Biochemist: The target is a predicted Zn-dependent hydrolase from Deinococcus: MGAGRELPEDYADILGVCDRLRQAQLTNAQTRWGSCTAGGVIRLHWALARAPREVAAYVSLHEAAHLLELNHSPRYWAHVTCHMPDHARWRGWLREHGPGLGRL

The starting antibody Fv, numbered sequentially along each chain, is: VH: EVQLVESGGGLVQPGGSLRLSCAASGFTLSKYPMSWVRQAPGKGLEWVSVIYYFGNTYYADSVKGRFTISRHNSKNTLYLQMNSLRAEDTAVYYCARLSLPRPVWGQGTTVTVSS VL: DIVMTQSPSFLSASVGDRVTITCRASQGIGYNLAWYQQKPGKAPKLLIYAADALASGVPSRFSGSGSGTEFTLTISSLQPEDFATYYCQQFSSSGPRTFGQGTKLEIK

Structure prediction before any mutation:
Amino acid sequence: MGAGRELPEDYADILGVCDRLRQAQLTNAQTRWGSCTAGGVIRLHWALARAPREVAAYVSLHEAAHLLELNHSPRYWAHVTCHMPDHARWRGWLREHGPGLGRL
Amino acid sequence: EVQLVESGGGLVQPGGSLRLSCAASGFTLSKYPMSWVRQAPGKGLEWVSVIYYFGNTYYADSVKGRFTISRHNSKNTLYLQMNSLRAEDTAVYYCARLSLPRPVWGQGTTVTVSS
Amino acid sequence: DIVMTQSPSFLSASVGDRVTITCRASQGIGYNLAWYQQKPGKAPKLLIYAADALASGVPSRFSGSGSGTEFTLTISSLQPEDFATYYCQQFSSSGPRTFGQGTKLEIK
């Protein structure tokens, strides 16, 4: 309940778009760690609770930036990099250790 | 209203120390990348230091080893501890929330390093 | 640290002129560049972020371009309120957020 909702709400606040975040949910999706719909629903994979806090924050920031930019444009990445310059480290951690957190 | 208010500037001798404070209101300071930026008289902006959400810090080469950025979350305050001060550190020091797309700047506090 | 070098350092121009200011990064920074305007006694104002995105409330005569190591700020038709000092700033994944040395734009 708390961890999945708290991180997306924190990053929506940081990005100044709390009014665009309608709902934060957990997911068991097989192909991704997070998602954000055009309607403002952010979903995070439940297994992120087993990851380092920075990894969960990275996924939350990655999805919350979609409240501003739906595609992975340079503008999208500027929001991510501005707030978490080391985001590539945590993306790499997920690539290497993500399968070990649970079935994805 | 979002505000940043710097304090703690003053006159100090070379080799001395000074601690700057920046009180934030209208937002939670620890959630944002927070920076110190300085501007020497008649000169341009020079980034000094930043602290990010998880506490990772970075410094300009000119101040590494002498300056320390920190924050006190319950006081909603950013700090810059300046040690081993040099004449070239003389500047107005700004506290800044350099968060895109809505950065916020303080009014600045003046540090003068002179014998 | 990534060094940001602006050119020119000083520029004299007339109202109505097209003005171009360049910024070069010592290492590739992708699109992670912002442009600020500063007038005497005032805080810097964000003009452009992500190299080419116009900040809210900024007139459309301002535009940005570039990526990697070379970036350009353009004012298509200079207005009296545009006489100021302009700074580029990088915010790449390296962590530091260095500024260029500035370009002072003066009335001719």

Structural biologist: Every structure and binding outcome we discuss is computed rather than measured.

Biochemist: Light R97 only grazes target C82. If we make light R97W, do we lose affinity?

Structural biologist: Yes, predicted affinity falls sharply. Tryptophan also just grazes C82. Heavy L100 gains contact with target A78, while heavy Y53 loses target Y11, shifts that hardly explain so large a drop.

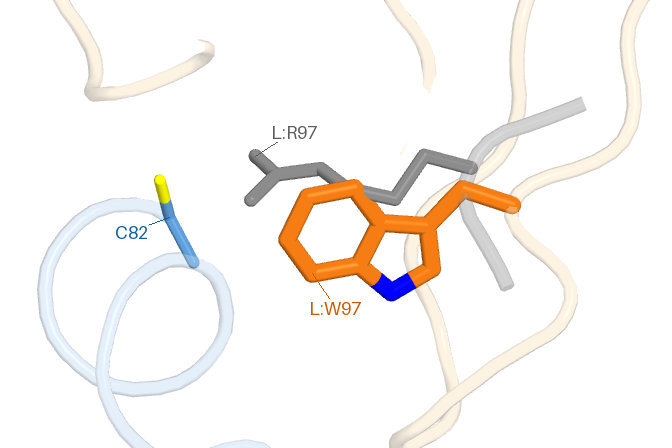
Light R97W beside target C82, with the old side chain gray, the new one orange and the target blue. Dashes in these pictures mark polar contacts in a single prediction; the description keeps to bonds found in a majority of the models.

Biochemist: Heavy P33, in CDR-H1, rests against target H83. How would you classify the effect of heavy P33L on binding?

Structural biologist: Decreased, in the prediction. Leucine keeps that contact and heavy Y53 reaches target M84, but heavy S99 loses its hydrogen bond to H83. The larger residue may disturb the fit around this histidine.

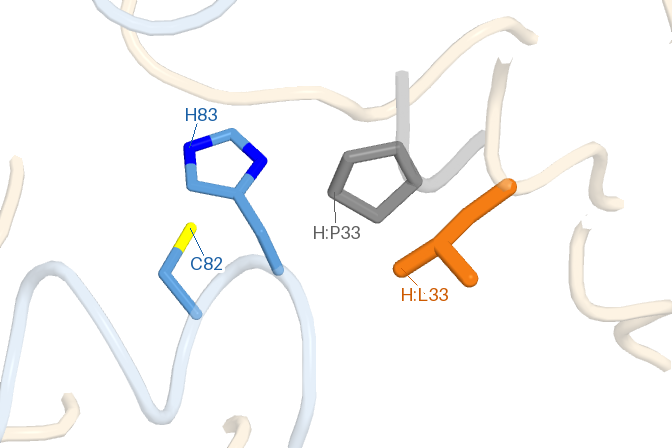
Heavy P33L with target C82 and H83.

Biochemist: Heavy F54 lies against target R53, E54 and A57, and heavy L100 against C82. Is the interaction likely to be reinforced by heavy F54Y + heavy L100T?

Structural biologist: No, likely undermined. Both keep their packing and add hydrogen bonds, tyrosine to the target R53 backbone and threonine to target H79, but the heavy S99 bond to H83 disappears. The new bonds may not repay the cost of stripping water from hydroxyl groups.

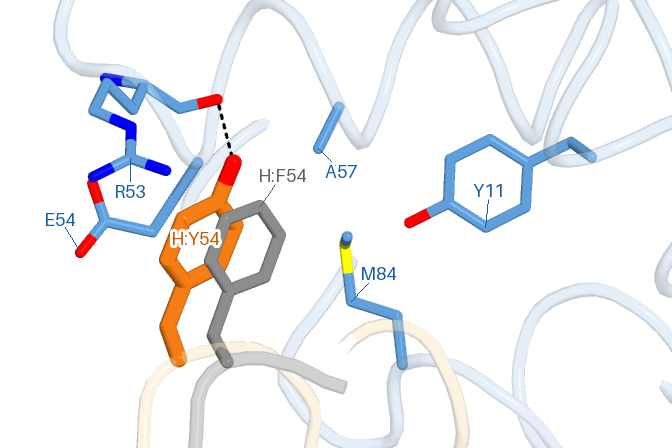
Heavy F54Y with target R53, E54 and A57.

Biochemist: Light A50, in CDR-L2, touches target R75. Does light A50W cost us affinity?

Structural biologist: Yes, predicted affinity drops steeply. The complex cannot be placed reliably, so there are no new contacts to interpret. Tryptophan may simply be too large to fit against this helix.

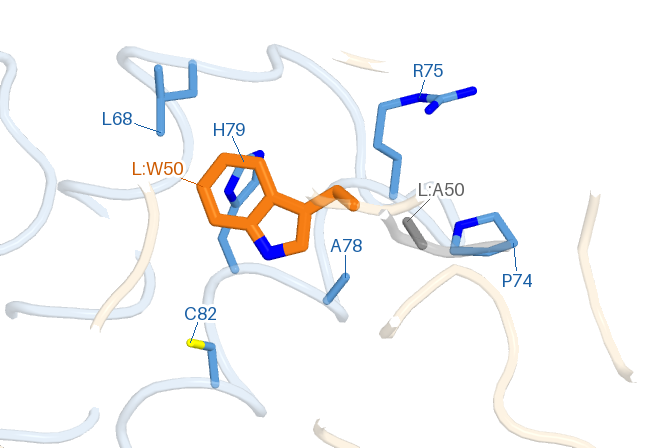
Light A50W with target P74, R75, A78 and H79.

Biochemist: Light P96, in CDR-L3, makes no consistent contact with the target. Is binding increased, decreased or unchanged by light P96T?

Structural biologist: Predicted binding is increased, and this becomes the running best. Threonine makes no lasting contact either, so contacts don't explain the gain. Replacing proline might let the loop settle differently.

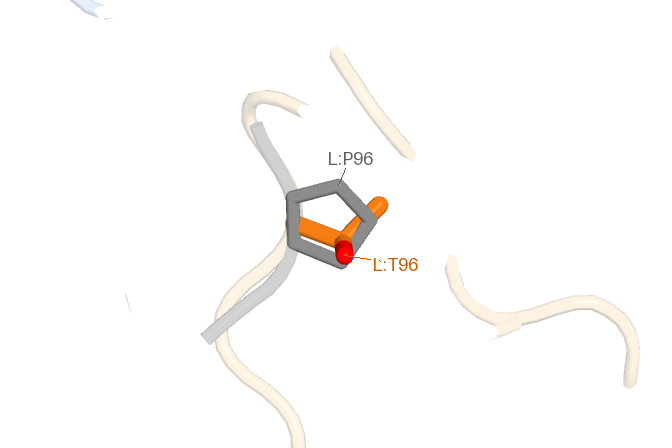
Light P96T, with no target residue near enough to draw.

Biochemist: Light R97 now hydrogen-bonds to the backbone of target C82. Is light R97Y likely to reinforce the interaction?

Structural biologist: No, likely to weaken it. Tyrosine keeps the backbone bond and heavy S99 gains packing against target H83, but heavy Y53 loses target Y11. The local contacts offer no clear cause.

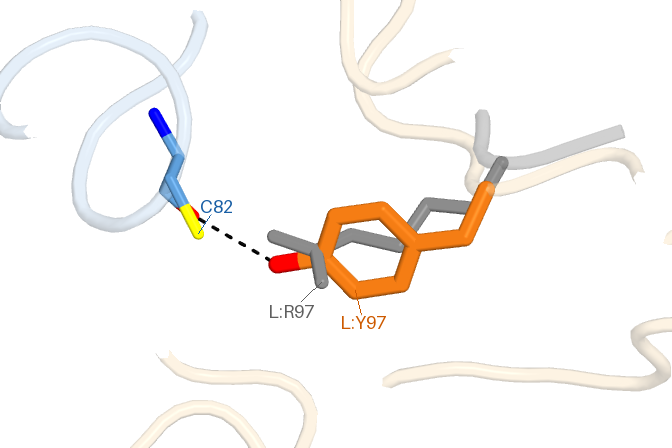
Light R97Y beside target C82.

Biochemist: Heavy N56 brushes target D86, and light Y49, a framework residue, leans on target H79. If we make heavy N56Y + light Y49Q, do we lose affinity?

Structural biologist: No, predicted affinity is roughly kept, though the pair isn't carried forward. The new tyrosine hydrogen-bonds to target E54, while glutamine scarcely reaches H79. Elsewhere, heavy L100 and R102 gain hydrogen bonds to the target and heavy Y32 and Y53 lose theirs. Gains and losses plausibly cancel.

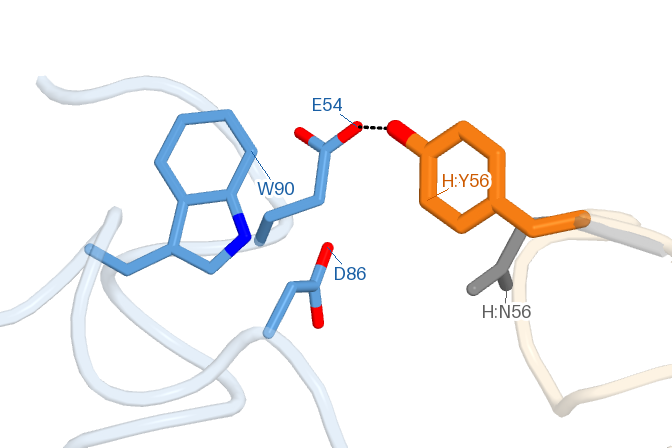
Heavy N56Y with target E54, D86 and W90.

Biochemist: Heavy Y52 sits against target P85, and light Y49 against H79. How would you classify heavy Y52A + light Y49D?

Structural biologist: Predicted binding is greatly decreased, and no dependable bound arrangement emerges. Removing both aromatic rings probably takes away too much packing, but their separate effects are unknown.

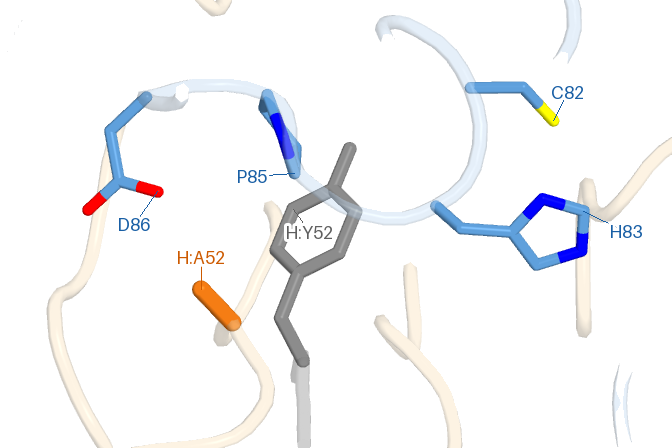
Heavy Y52A with target H83, P85 and D86.

Biochemist: Heavy L100 contacts target C82, and light F91 covers A78 and C82. Is the interaction likely to be reinforced by heavy L100S + light F91Q?

Structural biologist: No, likely undermined severely. Serine and glutamine only skim the helix, heavy P101 loses target H79, and heavy S99 trades its hydrogen bond to H83 for packing. This patch seems to need nonpolar bulk.

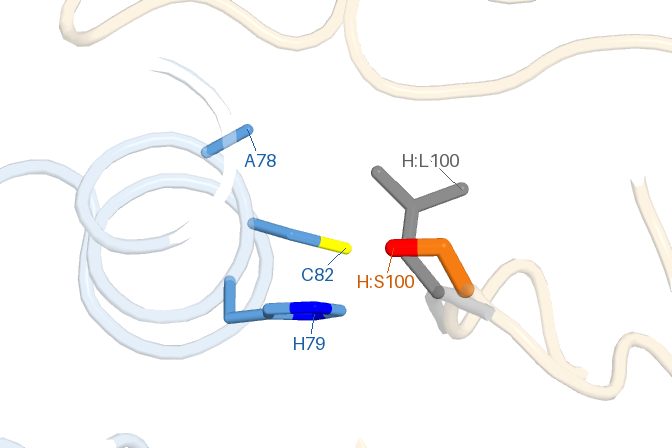
Heavy L100S with target A78, H79 and C82.

Biochemist: Heavy K31 forms a salt bridge with target D10 and touches I14, while light R97 bonds to the target C82 backbone. With heavy K31W + light R97W, do we lose affinity?

Structural biologist: No, we are predicted to gain it, and both join light P96T in the running best. Heavy W31 lies against target R5 and I14, and light W97 against C82. Heavy Y53 shifts from target D10 and Y11 to E6. Broad ring contacts may outweigh the lost polar ones. Light R97W fared badly in the first round, but that design also lacked light P96T, so we can't apportion the credit.

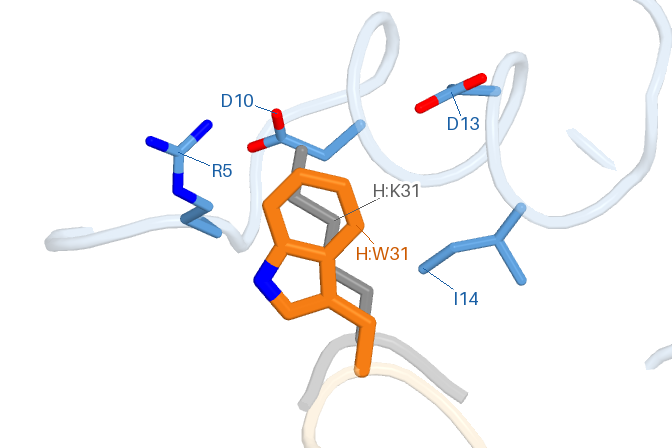
Heavy K31W with target R5, D10, D13 and I14.

Biochemist: Heavy L100 now nestles against target A78, H79 and C82, its backbone bonding to H83. Light G95 just reaches target P85. How would you classify heavy L100I + light G95N?

Structural biologist: Predicted binding is sharply decreased. Isoleucine keeps the packing but loses the backbone bond, and asparagine settles against P85. Heavy S99 loses target H83, and heavy P101 loses L15. Branching near the backbone, or giving up glycine's flexibility, could distort these loops.

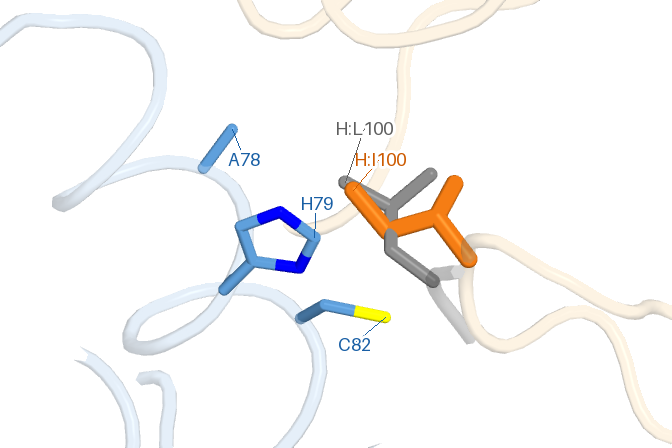
Heavy L100I with target A78, H79 and C82.

Biochemist: Heavy N56 still brushes target D86, and light A50 touches R75. Is heavy N56I + light A50S likely to strengthen the interaction?

Structural biologist: No, likely to undermine it. Both keep their contacts, and heavy Y53 gains a bond to the target R5 backbone. However, heavy L100 loses target H79 and its bond to H83, and heavy S99 loses H83 too, suggesting an indirect effect on CDR-H3.

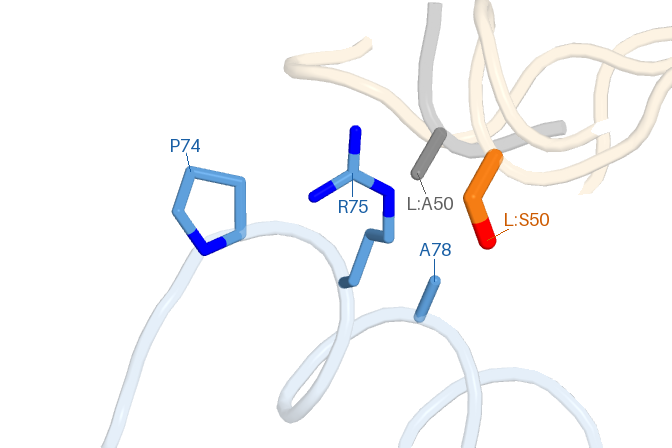
Light A50S with target P74, R75 and A78.

Biochemist: Light N32 makes only glancing contact with target W77, A78 and T81. If we make light N32Q, do we lose affinity?

Structural biologist: No, computed affinity is about the same, and the running best stands. The longer glutamine meets T81, hydrogen-bonding to it and to the W77 backbone. Those bonds may merely replace bonds to water.

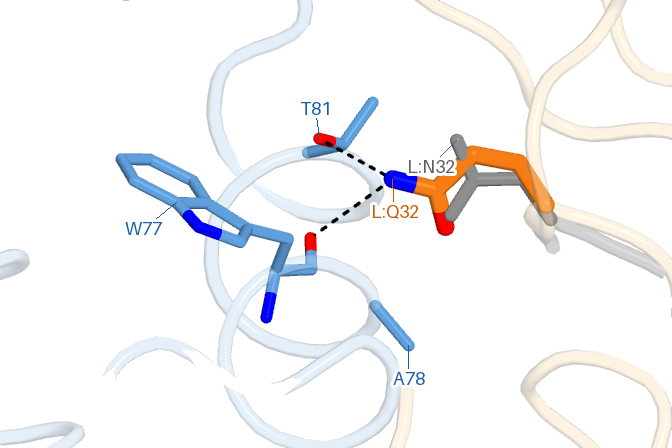
Light N32Q with target W77, A78 and T81.

Biochemist: Heavy F54 covers target R53, E54 and A57, and light Y49 spans R75 and H79. Is binding increased, decreased or unchanged by heavy F54L + light Y49F?

Structural biologist: Decreased, as modelled. Leucine retains only target E54, and phenylalanine only R75. Reduced coverage at either site could be responsible.

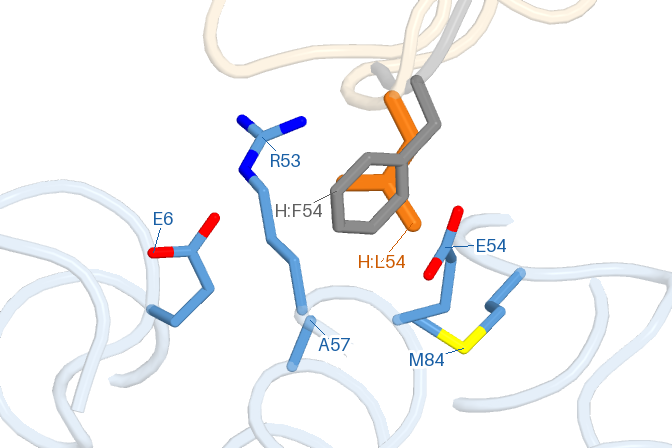
Heavy F54L with target R53, E54 and A57.

Biochemist: Heavy Y53, in CDR-H2, touches and hydrogen-bonds to target E6. Is the interaction likely to be reinforced by heavy Y53R?

Structural biologist: Yes, likely reinforced, and the substitution is kept. Arginine forms a salt bridge with E6, and heavy W31 adds contacts with target D10 and Y11. These gains presumably outweigh repulsion from the nearby target R53.

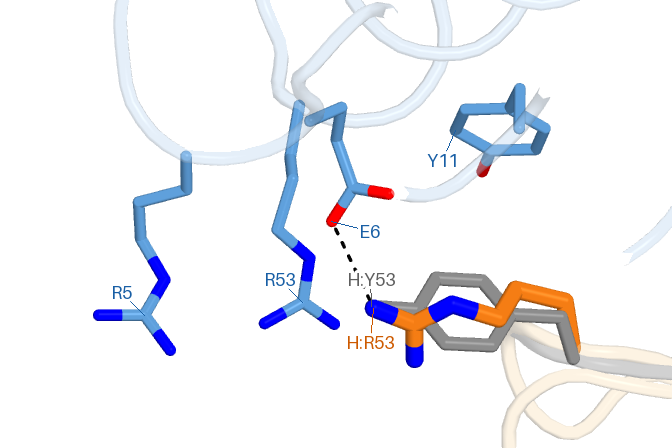
Heavy Y53R with target R5, E6, Y11 and R53.

Biochemist: Which design is best overall?

Structural biologist: The one carrying heavy K31W + heavy Y53R + light P96T + light R97W. It is predicted to bind far better than the start, with a confidently modelled interface: VH: EVQLVESGGGLVQPGGSLRLSCAASGFTLSWYPMSWVRQAPGKGLEWVSVIYRFGNTYYADSVKGRFTISRHNSKNTLYLQMNSLRAEDTAVYYCARLSLPRPVWGQGTTVTVSS VL: DIVMTQSPSFLSASVGDRVTITCRASQGIGYNLAWYQQKPGKAPKLLIYAADALASGVPSRFSGSGSGTEFTLTISSLQPEDFATYYCQQFSSSGTWTFGQGTKLEIK

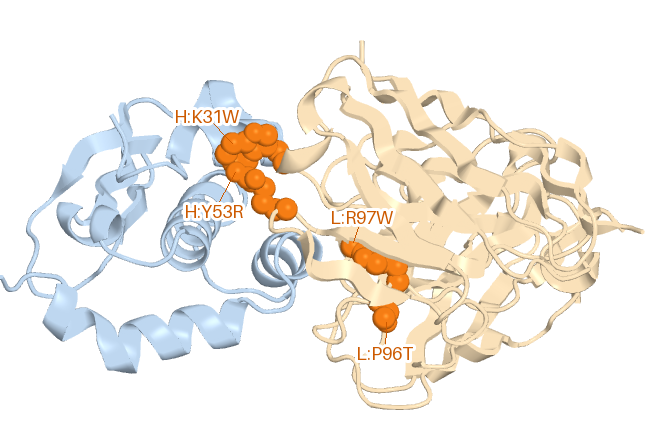
The final complex, with the target pale blue, the binder pale orange and the substituted side chains as orange spheres.

Biochemist: What does this target want from a binder?

Structural biologist: The predictions favor nonpolar cover along the target helix from A78 to H83. That means leucine at heavy 100 with its backbone bond intact, prolines at heavy 33 and 101, and phenylalanine at light 91. Around target R75, they favor a small alanine at light 50, accompanied by light Y49 and a salt bridge from light D52.

Elsewhere, the favored design uses aromatic rings: heavy Y52 against target H83 and P85, heavy F54 against R53, E54 and A57, and heavy W31 against D10, Y11 and I14. Arginine at heavy 53 complements target E6. Threonine is preferred to proline at light 96, while light W97 is supported only alongside light T96 and heavy W31.

The predictions argue against bulk at light 50. They also disfavor shrinking the contacting aromatics or making the cover over target C82 polar, though that evidence comes from paired substitutions. Extra hydrogen bonds alone are no assurance of better predicted binding.